# Reading the interface of a minibinder with a DUF59 domain

The starting design was a 93-residue minibinder that lay against a largely helical face of a DUF59 domain-containing protein from Actinomycetota.

Target sequence: MAENVTLTTKGSGDSESEDQEIIGIVWSTLSQVYDPELGIDLVSLGLIYDVSKDGDTVNIKMTLTTPGCPASENLPDMAQLSVSFALKDRAKVNLDVVWDPPWDVSMMNPDTAMGLGF

Starting binder sequence: SKKEKFEELVDKLMEKDEIMSRLGTTRMDEEEAIEVIDRMKEFVRENAEDYEDLLDALEELVSAIDKFYETTGRKINLGTILRVFAIKAALAQ

Predicted complex (target, then binder):
Amino acid sequence: MAENVTLTTKGSGDSESEDQEIIGIVWSTLSQVYDPELGIDLVSLGLIYDVSKDGDTVNIKMTLTTPGCPASENLPDMAQLSVSFALKDRAKVNLDVVWDPPWDVSMMNPDTAMGLGF
Amino acid sequence: SKKEKFEELVDKLMEKDEIMSRLGTTRMDEEEAIEVIDRMKEFVRENAEDYEDLLDALEELVSAIDKFYETTGRKINLGTILRVFAIKAALAQ
């Protein structure tokens, strides 16, 4: 199951609609970024732990399925560049790779996990 | 399809351009990444029939690369740049 069931925004009053649109674009963009080993997008894998906006900055927290795996080492850069490309000048993008909690298969979308035999 | 057309273009570029072949195995600093994009623009002008949308996307990618380096200071792999461009090209409707 995807861990992000709540969108968090920290906009000033009348900017809440813009923040929600930006956060939506971020989630949509991340769902187009694929893990090269599994051929599955980052959102379905449950790798995106948080997306929030604070002022003009979007903050993304993500993890990897296997720490130190060479095949996955470019995923954070790909995610950050993809989101920056999609957002243009609408927000600055900060992305942190985090390891707590450690990722495990229960974080996957259930349909995705079933397709992989989990 | 746009994806197939893009993949053919990238394959031709990698075969014909010695600089692109050299950079395909290394991580690049900002100056090197911009040089890659400039070579891609030149190649697109010479080899694609409907190149205006591709050139516009490449200019947008330059802006995204600038922000990436400003934010992170990390070097980028050529494969990362190409995959990000492919995502944008597929979404440009």

The binder's fourth and fifth helices met a hydrophobic strip formed by target Met78, Leu81 and Phe85, while two loop arginines paired with neighboring acids. All structures and binding outcomes here were computed, and none was checked by experiment.

Each variant was compared with the baseline, the best design up to that point. Residues belong to the binder unless marked as the target's.

## Helix 4 and its neighbors

The first variant was p.Ile65Trp + p.Ile76Phe + p.Lys88Glu. Both isoleucines had grazed target Leu81, and Lys88 had rested on target Phe85, close to the like-charged target Lys88. In the computational screen, this combination was predicted to weaken binding greatly. No reliable pose emerged, perhaps because the two new aromatic rings lacked room.

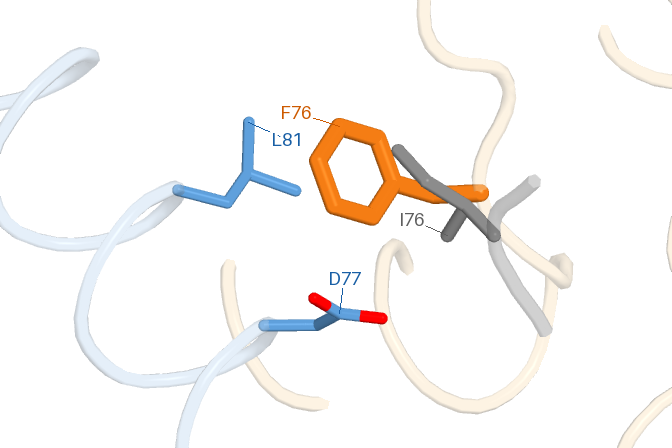
The p.Ile76Phe mutation beside target Asp77 and Leu81, with the old side chain gray, the new one orange and target residues blue. Dashes in these pictures mark polar contacts in a single prediction; some don't hold up in repeat predictions, and the text doesn't count them.

In p.Ile65Phe + p.Arg74Phe + p.Thr80Glu, Ile65 changed along with Arg74, which had formed a salt bridge to target Asp77, and Thr80, which had touched target Asp77 and Met78. The prediction flagged the variant as probably far looser than the baseline, and it could not be placed confidently. Removing a positive charge and adding a negative one beside the aspartate was a plausible cause.

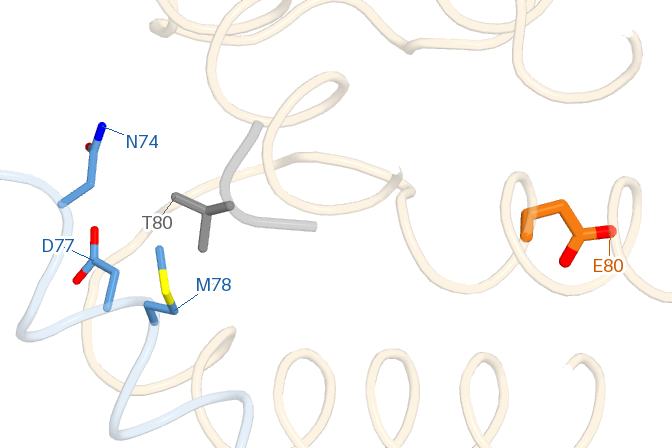
The p.Thr80Glu mutation overlaid on the earlier pose, with target Asn74, Asp77 and Met78.

Next came p.Ala64Lys + p.Lys67Arg + p.Thr80Ser. Ala64 had sat against target Ser84 and Phe85, Lys67 had bonded to target Asp89 and the backbone of target Lys88, and Thr80 had met target Asp77 and Met78. This variant was predicted to bind much less strongly. Its pose was uncertain, but a long lysine may not have fitted where one methyl group had sufficed.

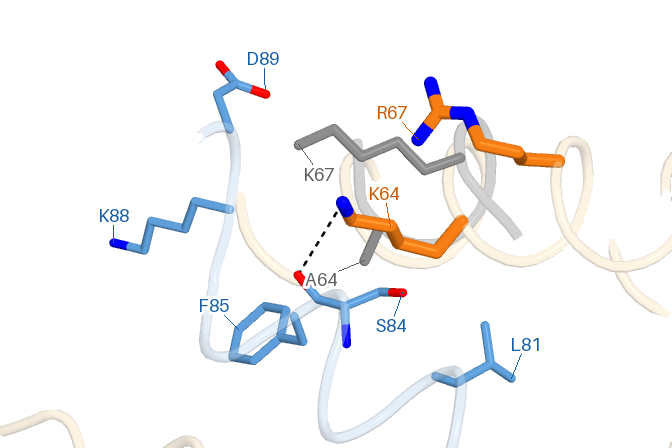
The p.Ala64Lys and p.Lys67Arg mutations with target Leu81, Ser84, Phe85, Lys88 and Asp89.

The variant p.Ala64Asp + p.Thr72Val + p.Arg74Met altered the same alanine, a threonine skimming target Gln80, and the arginine paired with target Asp77. As modeled, it appeared to impair binding severely, leaving no dependable complex. Burying a carboxylate or surrendering the salt bridge could each have been costly.

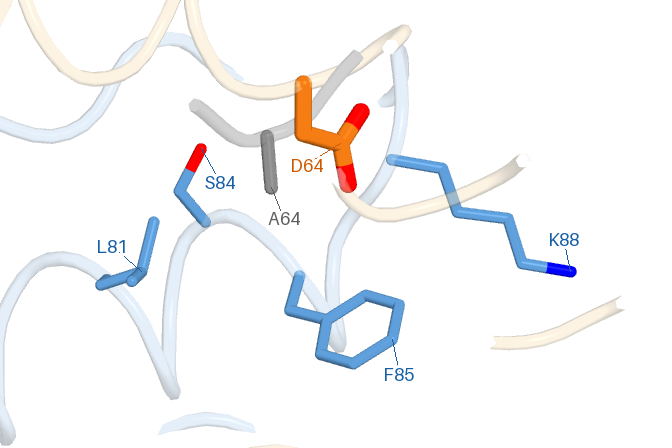
The p.Ala64Asp mutation overlaid on the earlier pose, with target Leu81, Ser84, Phe85 and Lys88.

## Along the hydrophobic strip

In p.Leu61Ile + p.Arg83Asn, the original residues had leaned on target Phe85 and Met78, respectively. In a word, the prediction was worse. Both replacements kept those partners, but Val84 lost touch with target Met78, suggesting that the packing had shifted.

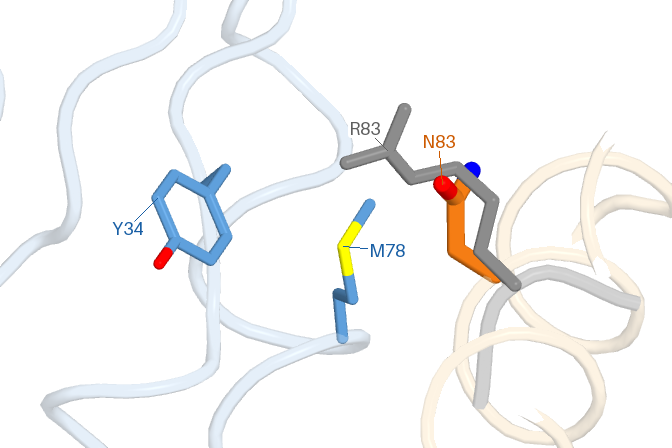
The p.Arg83Asn mutation with target Tyr34 and Met78.

The pair p.Glu60Met + p.Val84Leu followed. Glu60 had lain against target Phe85 and formed a salt bridge with target Lys88, while Val84 had nestled among target Met78, Leu81, Ser82 and Phe85. The binder bearing these mutations was expected to stick far less well than the baseline. No convincing pose was found. Leucine may have overfilled an already enclosed site, although the acid was also gone.

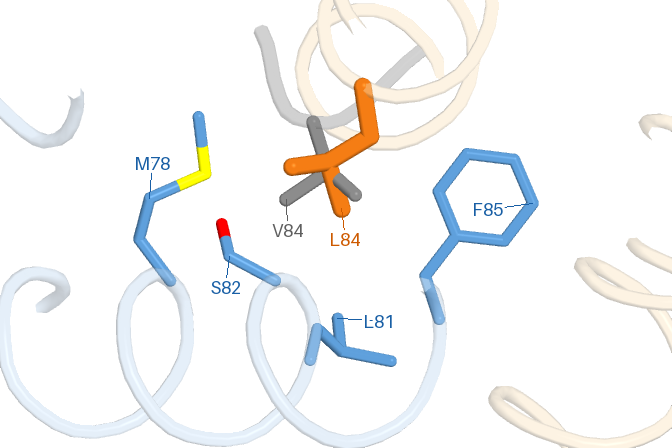
The p.Val84Leu mutation among target Met78, Leu81, Ser82 and Phe85.

With p.Glu60Trp + p.Phe68Glu, that glutamate changed together with a ring that had covered target Asp77, Gln80 and Leu81. The screen predicted much weaker binding and gave no settled pose. An acid at position 68 would presumably have repelled target Asp77 while covering the leucine poorly.

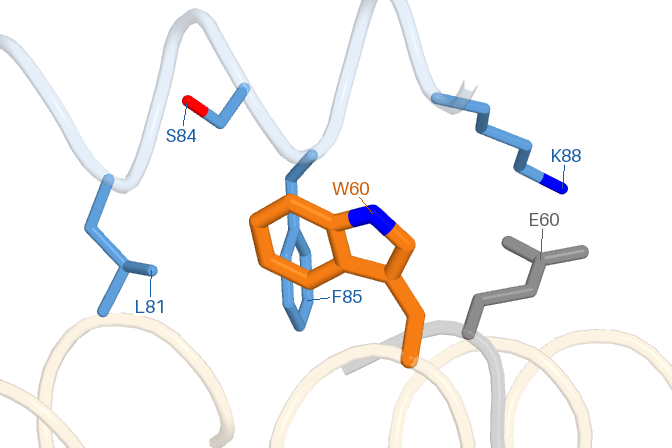
The p.Glu60Trp mutation with target Leu81, Ser84, Phe85 and Lys88.

The variant p.Ala64Leu + p.Thr71Tyr enlarged the alanine facing target Ser84 and Phe85 and a threonine that had brushed target Gln80 and Val93. Modeling flagged it as probably far looser, with no trustworthy placement. Since hydrophobic leucine fared like the charged replacements, the limit at position 64 appeared to be space.

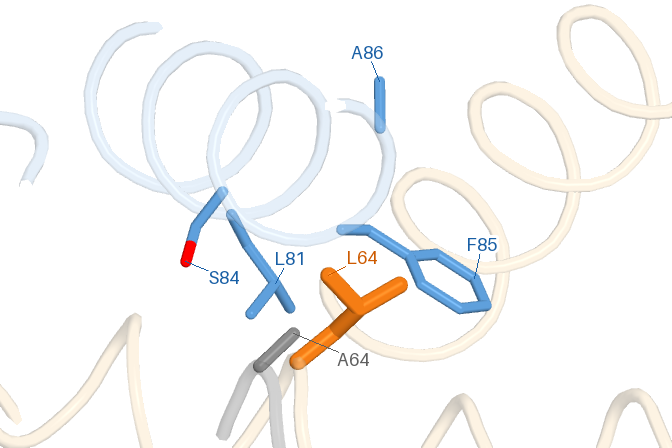
The p.Ala64Leu mutation overlaid on the earlier pose, with target Leu81, Ser84, Phe85 and Ala86.

In p.Arg27Ile + p.Ala64Lys, the alanine changed alongside Arg27, which had formed salt bridges with target Glu73 and Asp77 and a hydrogen bond with target Asn74. This variant was expected to bind much less strongly and had no well-defined pose. Isoleucine could supply none of those bonds, and crowding at position 64 may have compounded the loss.

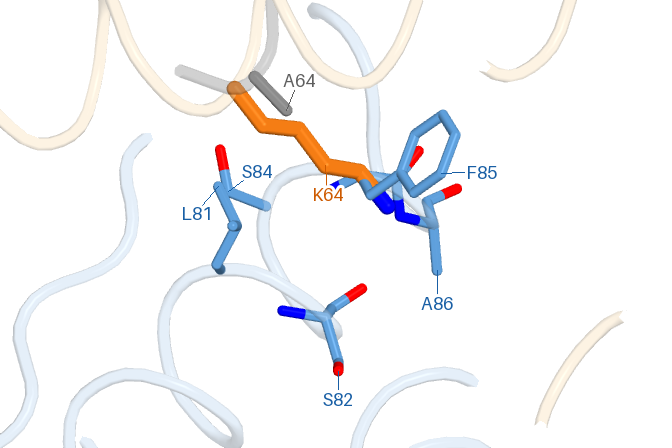
The p.Ala64Lys mutation overlaid on the earlier pose, with target Leu81, Ser82, Ser84, Phe85 and Ala86.

The combination p.Lys67Gln + p.Val84Ala replaced the lysine bonded to target Lys88 and Asp89 and the valine surrounded by target Met78, Leu81, Ser82 and Phe85. In the model, it appeared to enhance binding, and it became the baseline. Gln67 lay against target Lys92 and hydrogen-bonded to target Ser84 and the backbone of target Val93. Ala84 touched target Leu81 and Ser82, and Leu91 now reached target Ser28 and Thr29. The smaller side chain may have let helix 5 settle closer, though the two mutations were not tested separately.

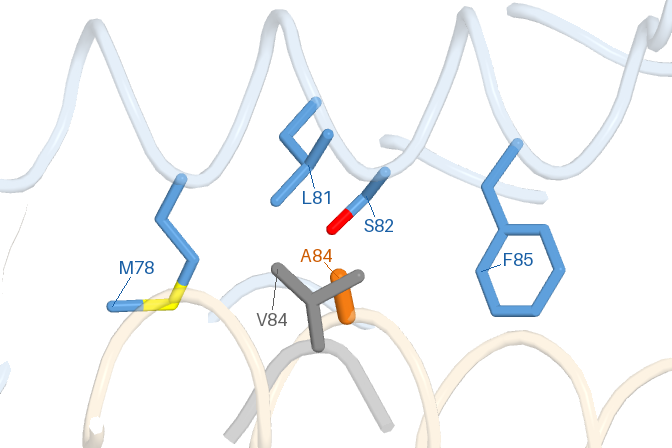
The p.Val84Ala mutation among target Met78, Leu81, Ser82 and Phe85.

## Helix 5 and the Phe68 site

On this baseline, p.Phe68Lys + p.Ile87His replaced the ring over target Asp77, Gln80 and Leu81 and an isoleucine touching target Gln32, Val33 and Ser82. The predicted verdict was much worse, and the pose was unresolved. Any attraction between lysine and the aspartate apparently failed to offset the loss of two hydrophobic side chains.

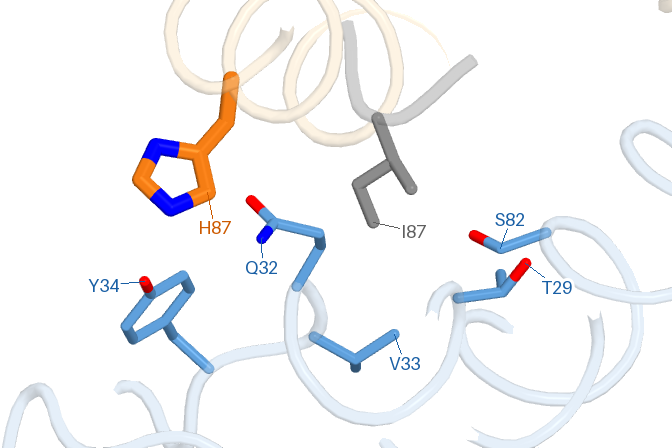
The p.Ile87His mutation overlaid on the earlier pose, with target Thr29, Gln32, Val33, Tyr34 and Ser82.

In p.Ile81Phe + p.Ala84Thr + p.Ile87Ser, Ile81 had only grazed target Leu81, Ala84 had met target Leu81 and Ser82, and Ile87 had reached target Gln32, Val33 and Ser82. This binder was expected to stick less well than the baseline. Phe81 packed against target Leu81 and Ser82, but Thr84 merely skimmed target Met78 and Ser87 had no stable partner. Ile76, Arg83 and Lys88 also lost contacts, suggesting that helix 5 had been displaced.

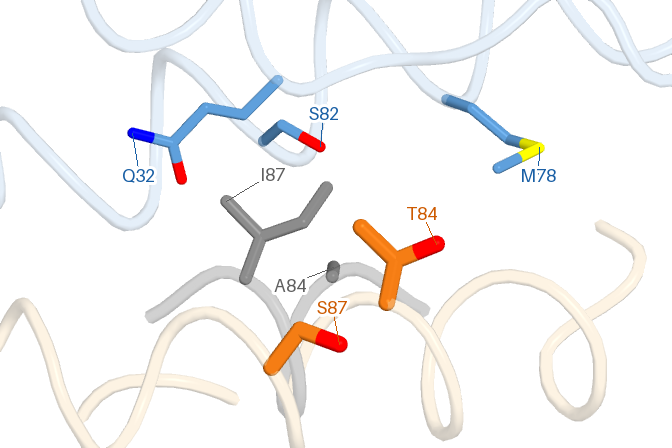
The p.Ile87Ser and p.Ala84Thr mutations, with the old binder overlaid on the new pose, beside target Gln32, Met78 and Ser82.

The variant p.Gln67Arg + p.Phe68Met + p.Lys88Ile changed the glutamine bonded to target Ser84 and Val93, the ring over target Leu81, and a lysine touching target Phe85 and Ala86. It was predicted to weaken binding greatly. Arg67 bonded to target Ser84 and Lys88 but left target Val93, Met68 kept the ring's partners, and Ile88 retained only target Phe85. Leu61 and Ile65 gained packing with target Leu81, while Glu60, Ala84 and Leu91 each lost an interaction. These exchanges did not clearly explain so large a decline.

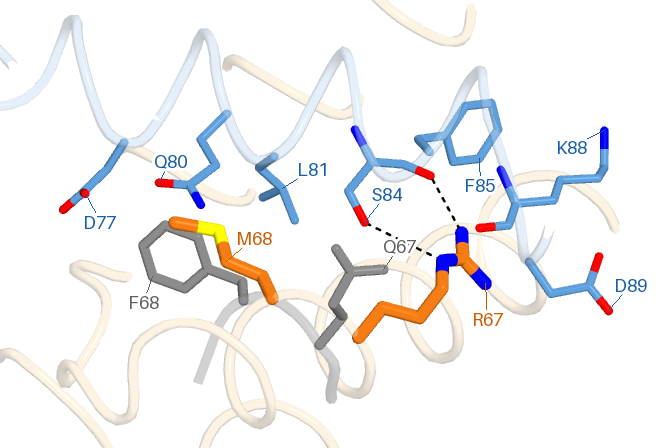
The p.Gln67Arg and p.Phe68Met mutations with target Asp77, Gln80, Leu81, Ser84, Phe85, Lys88 and Asp89.

With p.Phe68Ile + p.Ile81Asn + p.Ile87Glu, two residues touching target Leu81 changed along with the isoleucine beside target Val33. The prediction flagged the variant as probably far looser and yielded no credible pose. Two nonpolar positions had turned polar, and branched isoleucine may have been a poor substitute for a flat ring.

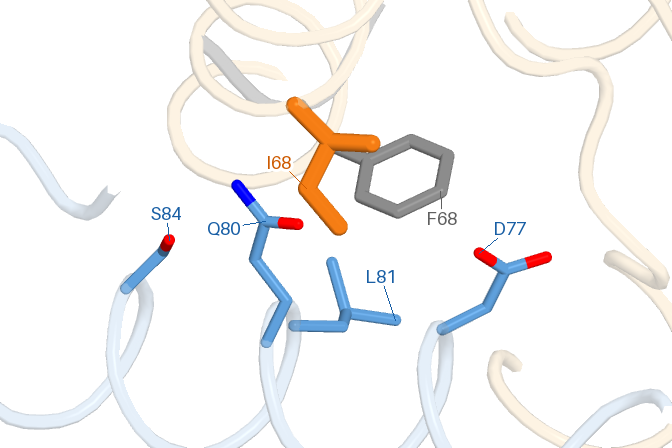
The p.Phe68Ile mutation with target Asp77, Gln80, Leu81 and Ser84.

## The polar margins

In p.Arg27Gly + p.Lys75Phe + p.Asn77Ala, Arg27 had bonded to target Glu73 and Asn74, whereas Lys75 and Asn77 had just brushed target Asp77 and Asn74, respectively. This variant was predicted to bind less strongly. Gly27 made no lasting contact, the other two positions stayed marginal, and Phe68 and Ile76 each lost a contact. The arginine had likely helped to secure this edge.

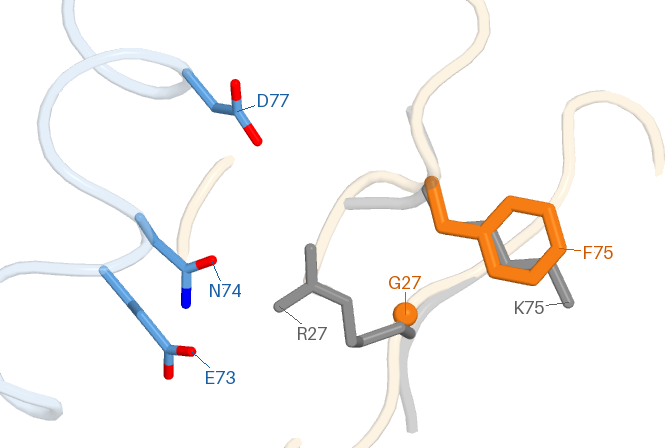
The p.Arg27Gly and p.Lys75Phe mutations with target Glu73, Asn74 and Asp77.

The variant p.Ser63Arg + p.Thr80Val + p.Lys88Glu altered a serine with no steady partner, the threonine on target Asp77 and Met78, and the lysine on target Phe85 and Ala86. Modeling indicated enhanced binding, and this became the baseline. Val80 added target Asn74 to its contacts, Glu88 kept only target Phe85, Arg63 remained unengaged, and Glu60 lost its salt bridge. Exchanging a hydroxyl for a methyl may have suited target Met78, although credit could not be assigned. Glu88 had also appeared in the first variant, showing how a combined outcome can obscure one mutation's effect.

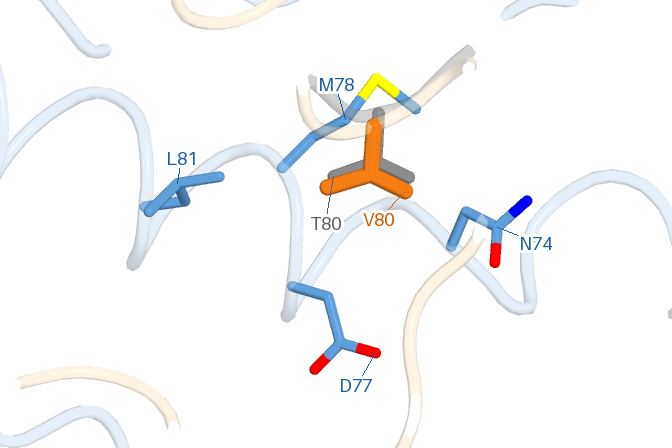
The p.Thr80Val mutation with target Asn74, Asp77, Met78 and Leu81.

In p.Arg22Leu + p.Thr71Gln + p.Arg83Asn, Arg22 had made no stable contact, Thr71 had skimmed target Gln80, Val93 and Asn94, and Arg83 had rested on target Met78. Put simply, the forecast was worse. Gln71 gained hydrogen bonds to target Gln80 and the backbone of target Val93, Asn83 still touched the methionine, and Leu22 made no contact. The contacts did not explain the decline, though Asn83 had accompanied one before.

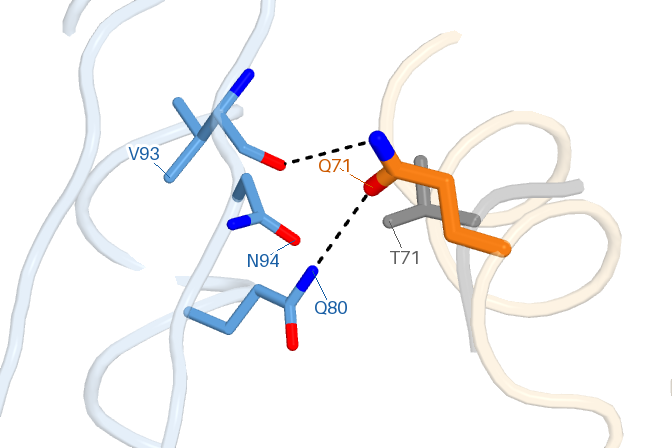
The p.Thr71Gln mutation with target Gln80, Val93 and Asn94.

The combination p.Glu60Asp + p.Thr71Gln + p.Glu88Tyr changed that threonine and two glutamates lying against target Phe85, with Glu60 also touching target Lys88. This binder was expected to stick less well than the baseline. Asp60 formed a salt bridge with target Lys88 and Tyr88 packed against both target residues, while Gln71 made only glancing contacts. Added interactions again brought no predicted benefit, for no evident reason.

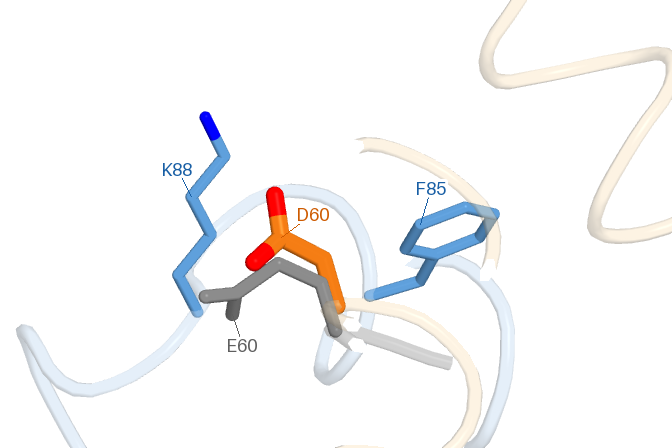
The p.Glu60Asp mutation with target Phe85 and Lys88.

## The interface as a whole

The best design carried p.Ser63Arg + p.Lys67Gln + p.Thr80Val + p.Val84Ala + p.Lys88Glu. It was predicted to bind far better than the starting design, with a confidently modeled interface.

Final binder sequence: SKKEKFEELVDKLMEKDEIMSRLGTTRMDEEEAIEVIDRMKEFVRENAEDYEDLLDALEELVRAIDQFYETTGRKINLGVILRAFAIEAALAQ

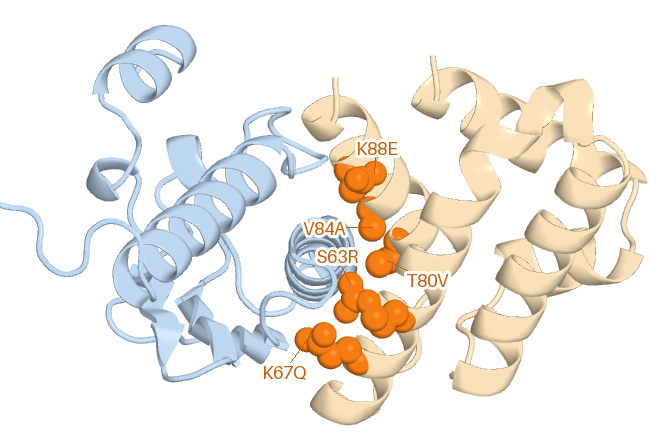
The final complex, with the target pale blue, the binder pale orange and side chains that differ from the start as orange spheres.

Because mutations always came in groups, preferences at single positions remained inferences. The predictions favored close, nonpolar packing along target Met78, Leu81 and Phe85, with small alanines at 64 and 84, an aromatic ring at 68 and valine at 80. Leu61 lay against target Phe85, while Ile87 and Leu91 extended the interface toward target Ser28, Thr29, Gln32 and Val33.

At the margins, the predictions favored arginines at 27 and 74 facing the acidic patch of target Glu73 and Asp77, and a neutral glutamine at 67 bonding to target Ser84 and Val93. They also supported keeping Glu60 and Arg83. They disfavored bulk at 64 or 84, acids facing target Asp77, polar replacements for Ile87 and every tested substitute for Phe68.